# Tuning a minibinder against a UPF0102 protein

The target is UPF0102 protein E2O51_02300, from a Gammaproteobacteria bacterium: MTRQASGHSWEAVARDYLQTRGLRILKQRYRCRLGELDLVCSDGATIVIVEVRARKKGSLASAIESVDRKKRRKIIMATQHLLMCNPQWNTQPLRFDVFAVSDIDTTTPQFQWMQNAFDAD

The starting design is an 84-residue minibinder: MKKKLEIKGVEVTITEKEKDNLRISVTKSDLLPIVLVIGEDEAILAISDKNGSRAYKIPSSAIKNRREFMLDFAEKEIKKLLSQ

In silico complex, binder last:
């Protein structure tokens, strides 16, 4: 039931897709006590935190809304921890993206890479 | 592993990144990024072109030769794009 080969598989799909679009993968599944980051990438000088959202139903546009305030806080806190441990990135621009996937239980899921999906507060 | 070849007059680069969970990318820059990620039970094929982004779920057991599968799929998609 809780197996989500789909969750792990969609993270791998997102990683490979982003690489073909020119991003470099810096870290995968970064974890700290305060939260978890699915993918940490760079796009030129910009550090890009990518949250992978795979859902059974819903529009791709609503995937941004599904990253609620509680989840955003955890992402931001984990990002702060990442930067503390990697101070070389502290002076670089920072951006939060969503790689959204819908209809994951069908044979033809859809996905979209949504850049600048939310801001750090 | 990186290999260049041509399909229907389009240059294609195949990059094979991992041996255990294969990621095969067929790229002709902005025109046709294709990614295949093969898991234990199912593979996910993701494609993006001028018409949008889409994915396909395929049983892993149906893919006997992953490079051949990717090349056959890429040929069909390139042919479809060139006819538009």
């Amino acid at each position: 039931m809780t197996r989500q080969a789909s969750g792990h598989s969609w993270e791998a799909v997102a990683r490979d897709y982003l690489q073909t679009r020119g991003l470099r993968i810096l870290k995968q599944r970064y974890r700290c006590r305060l939260g978890e980051l699915d993918l940490v990438c760079s796009d030129g000088a910009t550090i890009v935190i990518v949250e992978v959202r795979a859902r059974k139903k819903g529009s791709l546009a609503s995937a941004i809304e599904s990253v609620d305030r509680k989840k955003r806080r955890k992402i931001i806190m984990a990002t702060q921890h990442l930067l503390m441990c990697n101070p070389q990135w502290n002076t670089q621009p920072l951006r939060f993206d969503v790689f959204a996937v819908s209809d994951i239980d069908t044979t033809t899921p859809q996905f979209q890479w949504m850049q600048n999906a939310f801001d750090a507060d | 592993m990186k290999k260049k070849l041509e399909i229907k007059g389009v240059e294609v680069t195949i990059t094979e990144k991992e041996k255990d969970n294969l990621r095969i990318s067929v790229t002709k820059s902005d025109l046709l990024p294709i990614v295949l990620v093969i898991g234990e039970d199912e593979a996910i094929l993701a494609i993006s072109d001028k018409n949008g982004s889409r994915a396909y779920k395929i049983p892993s057991s149906a893919i006997k030769n992953r490079r051949e599968f990717m090349l056959d799929f890429a040929e069909k998609e390139i042919k479809k794009l060139l006819s538009q």

The site spans a target helix, from H8 to R21, and a loop and strand running from I104 to Q112. The binder presents a β-sheet to it. Binder V35, V37 and I44 lie against the helix, while the strand from S53 to K57 runs alongside target T107 to F111.

Every structure and outcome here is a model's prediction, untested by experiment. Each mutant changes one binder residue in the best design so far.

## 1. I47→G

I47, in the binder's fifth strand, only grazes target F111. By the model's reckoning, the glycine mutant binds more weakly than the starting design.

It has no reliable pose, so its contacts are unknown. Glycine is a poor strand former, and removing a bulky side chain probably loosens the sheet.

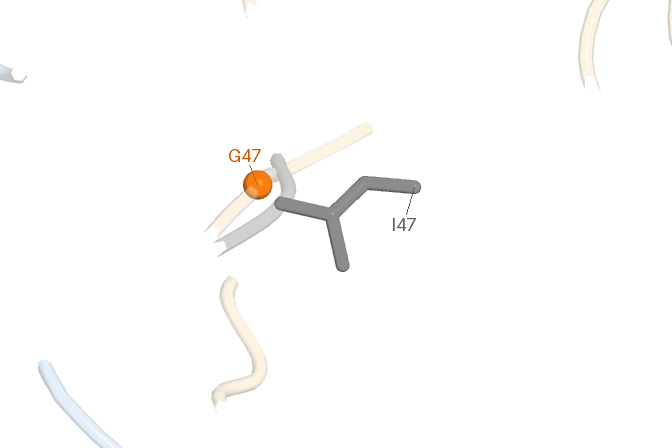
I47→G has no target residue near enough to draw; throughout the close-ups, old side chains are gray, new ones orange and target residues blue. Each close-up shows one of several predicted models, with close polar atoms joined by dashes; the text counts only contacts that most of the models share.

## 2. K57→L

Binder K57, in the sixth strand, hydrogen-bonds to the backbone of target I104, pairs backbone to backbone with T107 and rests against P109. Of the two, the starting design and the leucine mutant, the better predicted binder is the starting design.

The model cannot place the mutant with confidence. Leucine's side chain cannot donate a hydrogen bond, so the link to I104 is a likely casualty.

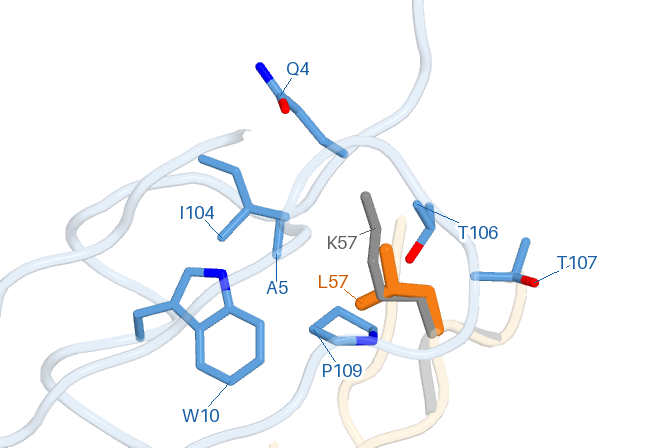
K57→L, with target residues including I104, T107 and P109.

## 3. K17→R

K17, in the binder's second strand, hydrogen-bonds to target Q19. With arginine here, predicted affinity comes out about level, and the starting design stays.

The Q19 bond is gone, and the arginine sits near target R15, another positive charge. Neither seems to matter much.

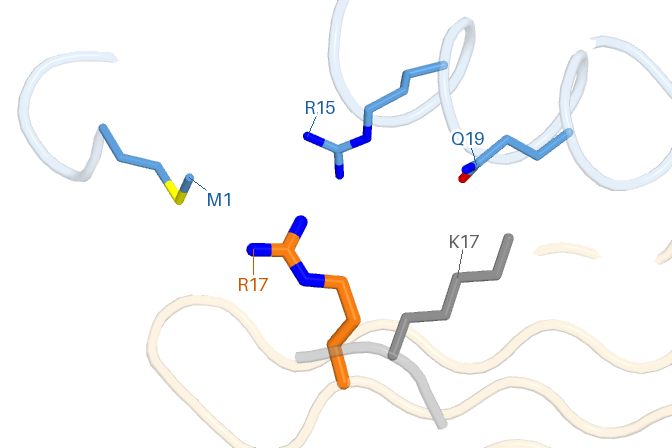
K17→R, with target M1, R15 and Q19.

## 4. Y56→R

Y56, in the binder's sixth strand, lies against target T108. Putting arginine here sends predicted binding far below that of the starting design.

No dependable pose emerges. Tyrosine suits strands and offers a broad, flat surface, so a flexible, charged replacement may cost both contact with T108 and support for the strand.

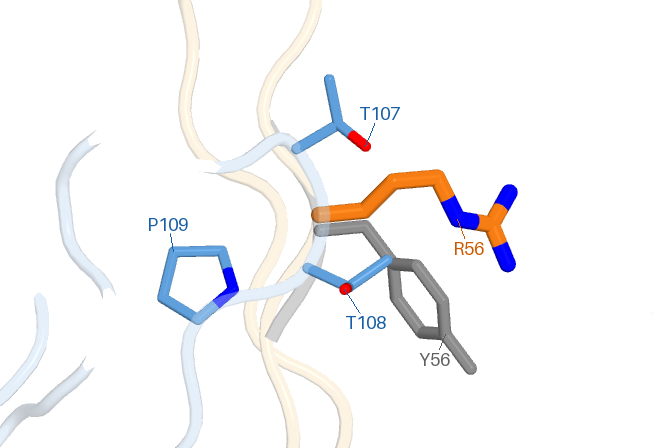
Y56→R, with target T107, T108 and P109.

## 5. R54→E

Binder R54, on the same strand, makes only glancing contact with target P109 and F111. For predicted binding, reversing its charge is very harmful.

The model finds no convincing placement, and such light contacts don't explain so large a loss. Arginine may be steadying the binder's own structure.

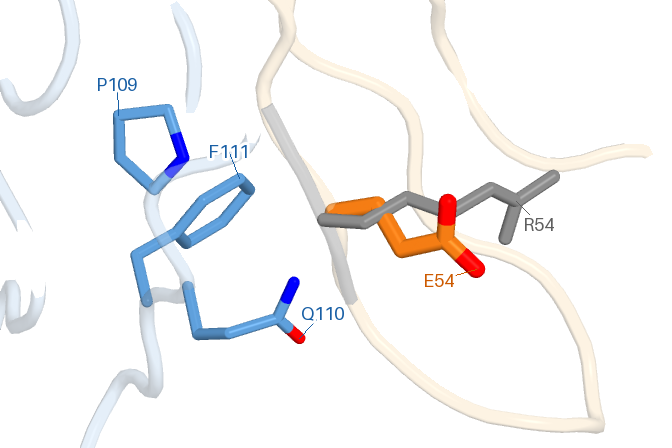
R54→E, with target P109, Q110 and F111.

## 6. S53→N

Binder S53, early in the sixth strand, sits against target F111. By the model's reckoning, the asparagine mutant is a stronger binder than the starting design, and it becomes the best design so far.

N53 keeps the packing and adds a hydrogen bond to the backbone of F111. Asparagine is longer than serine, and its amide plausibly reaches a backbone group that serine misses.

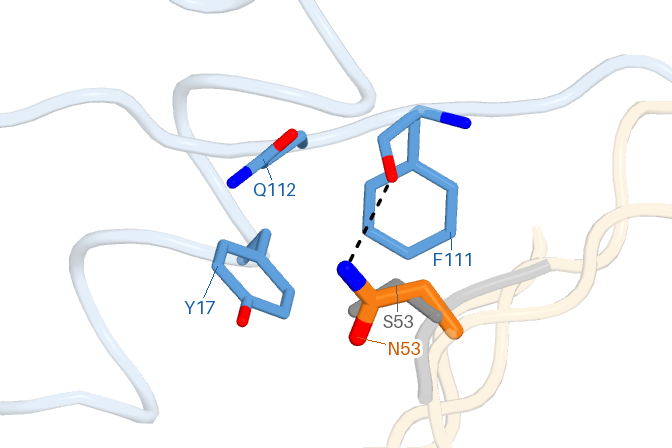
S53→N, with target Y17, F111 and Q112.

## 7. N21→E

N21, in a binder loop, brushes target R15 and D16. Between the glutamate mutant and the best design so far, the prediction favors the existing design by a wide margin.

E21 forms a salt bridge with R15, and binder K17 gains one with target D16. But E21 also sits near the negative D16. That repulsion, or a loop shape that needs asparagine, may outweigh the gains.

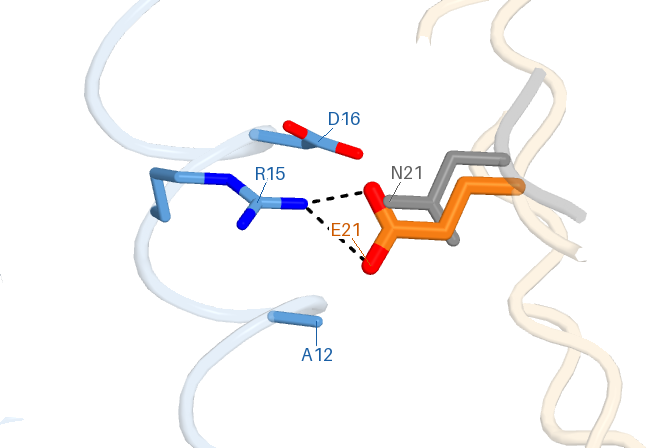
N21→E, with target A12, R15 and D16.

## 8. K17→S

In the best design so far, binder K17 only skims target D16 and Q19. Serine leaves predicted affinity about where it was, and the change is not kept.

S17 has no lasting contact with the target. Elsewhere, binder T27 meets target T20, and binder R23 settles against target R15 despite their like charges. Since arginine and serine both pass here, position 17 appears to contribute little.

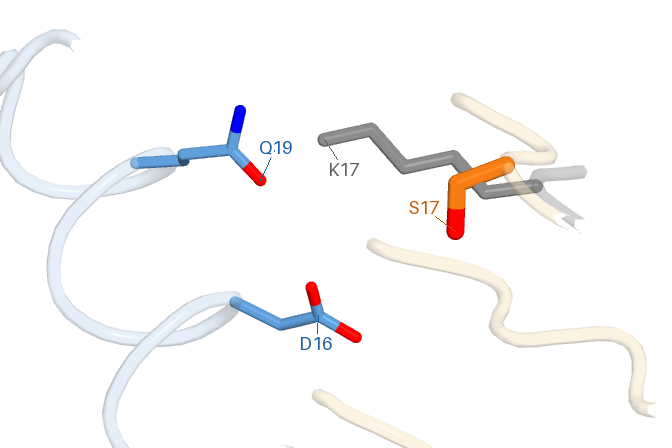
K17→S, with target D16 and Q19.

## 9. E42→L

E42, in the binder's fifth strand, has no persistent contact with the target. With leucine in its place, predicted binding drops below that of the best design so far.

L42 makes no lasting contact either, so the interface offers no explanation. The glutamate may matter within the binder.

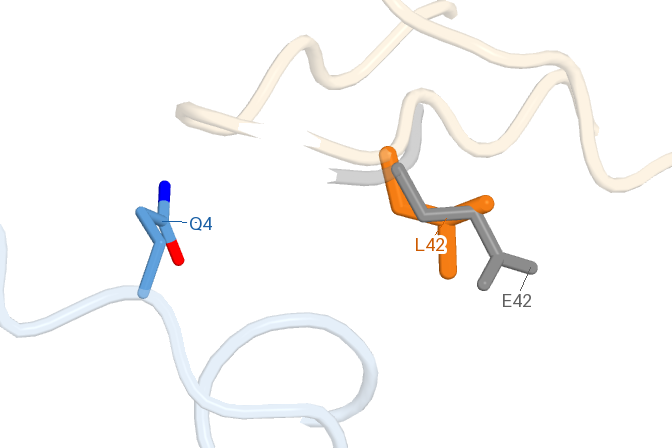
E42→L, with target Q4.

## 10. K57→A

Binder K57 still hydrogen-bonds to the backbones of target I104 and T107 and lies against P109. For predicted binding, trimming it to alanine does serious harm.

A57 keeps the backbone pairing with T107 and touches T107 and P109, but the bond to I104 is lost. Together with the leucine result, this suggests that the position needs a long side chain that can donate a hydrogen bond.

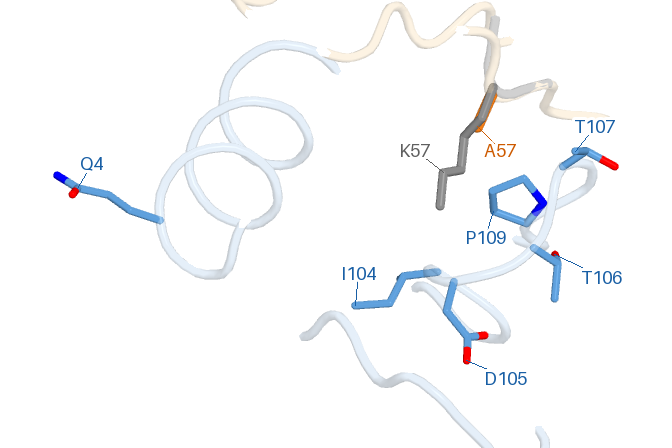
K57→A, with target residues including I104, T107 and P109.

## 11. P33→D

P33, in the binder's fourth strand, nestles against target Y17, T20 and R21. By the model's reckoning, the aspartate mutant binds far more strongly than the best design so far, and it takes over, with N53 carried along.

D33 stays against T20 and forms a salt bridge with R21. That charge pairing is the likeliest reason for the gain, though removing proline may also ease the strand.

Other contacts shift too. Binder K17 forms a salt bridge with target D16, binder L22 meets target H8, and binder K19 nears the like-charged target R15. Binder S48 stops packing against target Y17, and N53 loses its hydrogen bond to target F111.

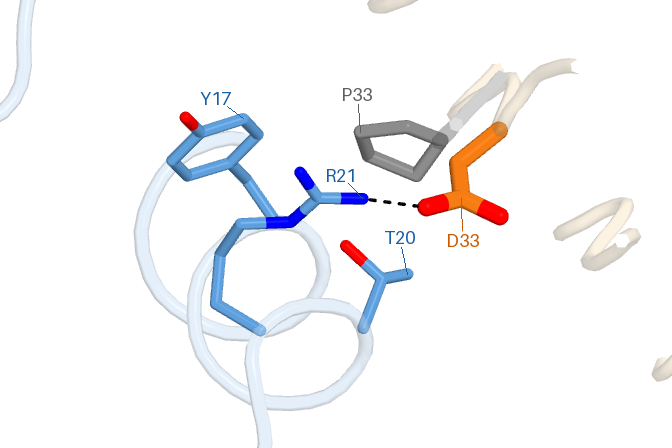
P33→D, with target Y17, T20 and R21.

## 12. S25→T

S25, in the binder's third strand, makes no regular contact with the target. Of the threonine mutant and the best design so far, neither is predicted to be the better binder, so serine stays.

T25 doesn't engage the target either. An extra methyl group here appears easy to accommodate.

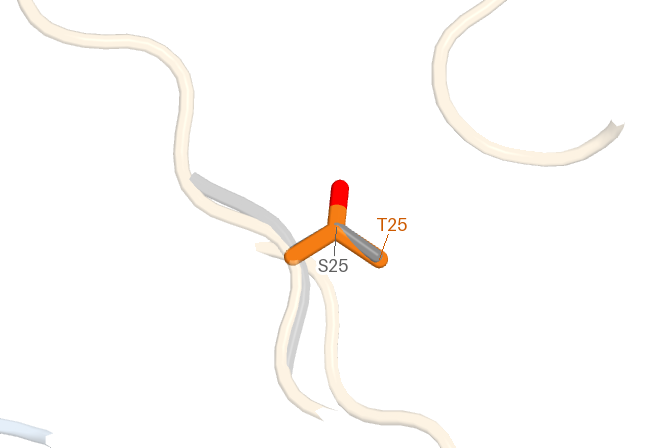
S25→T, with no target residue close enough to show.

## 13. L81→V

L81 lies in the binder's helix and has no stable contact with the target. With valine, predicted affinity falls far below that of the best design so far.

The mutant has no trustworthy pose, and no direct contact accounts for the loss. Valine is shorter and less suited to helices, so it may weaken the packing behind the sheet.

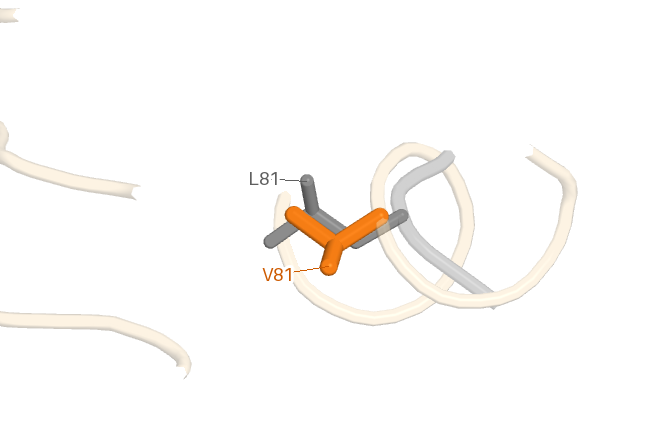
L81→V, laid onto the earlier design's pose, with no target residue in drawing range.

## 14. K28→R

K28, in the binder's third strand, hydrogen-bonds to the backbone of target T20. Arginine here takes predicted binding sharply down from the best design so far.

R28 touches T20 but lacks the hydrogen bond, and binder V37 loses contact with target S9. Binder S48 regains its packing on target Y17, while binder N53 and A55 regain hydrogen bonds to the backbones of target F111 and P109, but these don't compensate. Lysine's compact tip may fit the end of the target helix better than arginine's broad one.

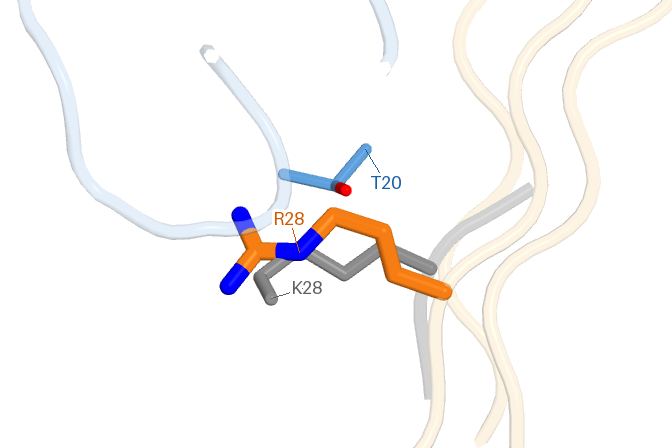
K28→R, with target T20.

## 15. R54→E

This change returns in a design carrying D33 and N53, where binder R54 just grazes target F111. For predicted binding, it is severely damaging.

As before, there is no reliable pose. The same result in two backgrounds suggests that this strand tolerates the charge reversal poorly, though the contacts don't show why.

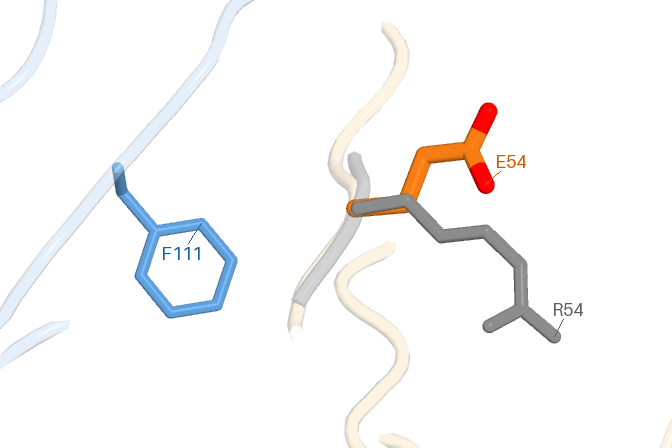
R54→E, laid onto the earlier design's pose, with target F111.

## 16. A55→E

A55, in the binder's sixth strand, tucks against target P109 and F111. By the model's reckoning, the glutamate mutant is a much weaker binder than the best design so far.

The model cannot settle on a pose. Glutamate would push a larger, charged group into a snug nonpolar patch, probably causing crowding and burying a charge.

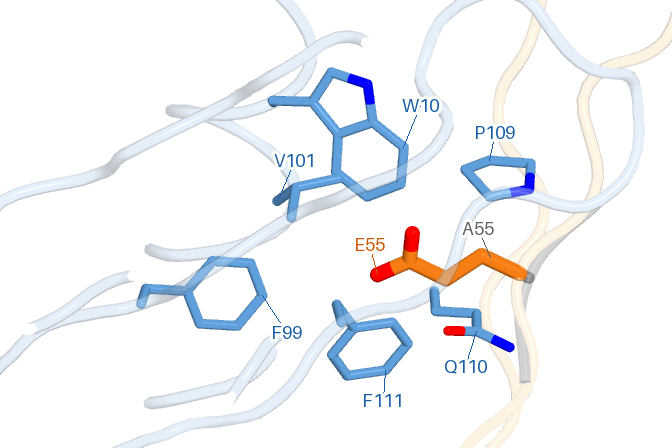
A55→E, laid onto the earlier design's pose, with target residues including W10, P109 and F111.

## 17. K57→R

Binder K57 hydrogen-bonds to the backbones of target I104 and T107, and lies against T107 and P109. Between the arginine mutant and the best design so far, the prediction has no real preference, so lysine stays.

R57 keeps those contacts, adding packing and hydrogen bonds to the backbones of target D105 and T106. Unlike leucine and alanine, it preserves the I104 bond, which probably explains why it holds up. The extra bonds bring no clear benefit.

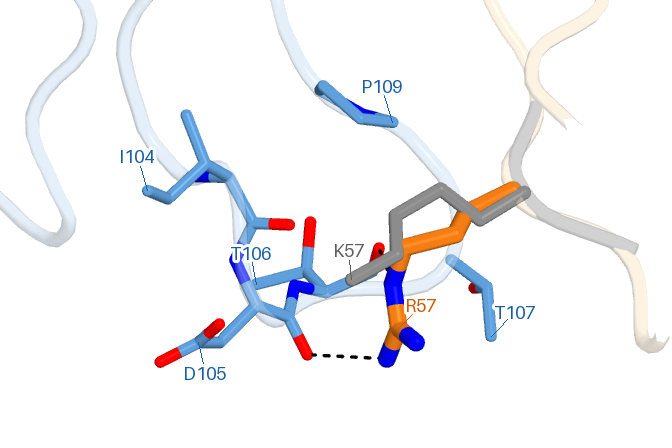
K57→R, with target I104, D105, T106, T107 and P109.

## What this target wants

The best design overall carries P33→D + S53→N: MKKKLEIKGVEVTITEKEKDNLRISVTKSDLLDIVLVIGEDEAILAISDKNGNRAYKIPSSAIKNRREFMLDFAEKEIKKLLSQ

It is predicted to bind far better than the starting design, and the model is confident in its interface.

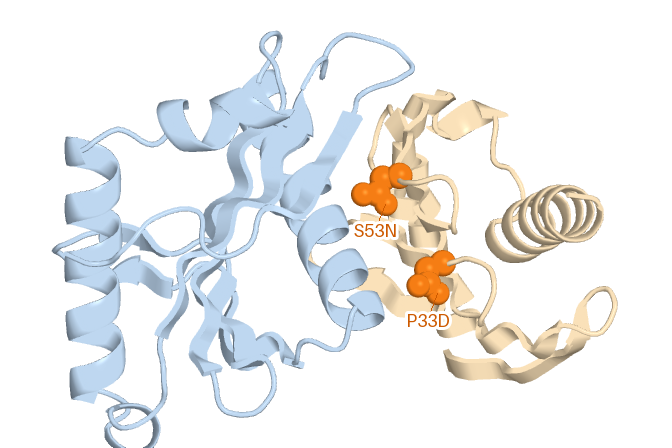
The whole final complex, with the target in pale blue, the binder in pale orange and the changed side chains as orange spheres.

Along the target helix, the predicted interface rests on binder V35, V37 and I44, with V37 and I44 covering the area around target S9 and V13. These nonpolar residues were never varied. At the helix's far end, the predictions favor aspartate at binder position 33, paired with target R21, and lysine over arginine at 28, bonding to the backbone of target T20.

Along the target's loop and strand, they favor asparagine over serine at binder position 53, although its added hydrogen bond is absent from the final design. They also favor small, nonpolar alanine at 55 against target P109 and F111, and tyrosine at 56 against target T108. Position 57 appears to need a long, positive hydrogen-bond donor, lysine or arginine, to reach the backbone of target I104.

Binder positions 17 and 25 tolerate the changes tried. The predictions argue against glutamate at 21, 54 or 55, arginine at 56, and leucine or alanine at 57. They also favor leaving E42, I47 and L81 alone: these have little or no contact with the target, but may support the fold that presents the binding surface.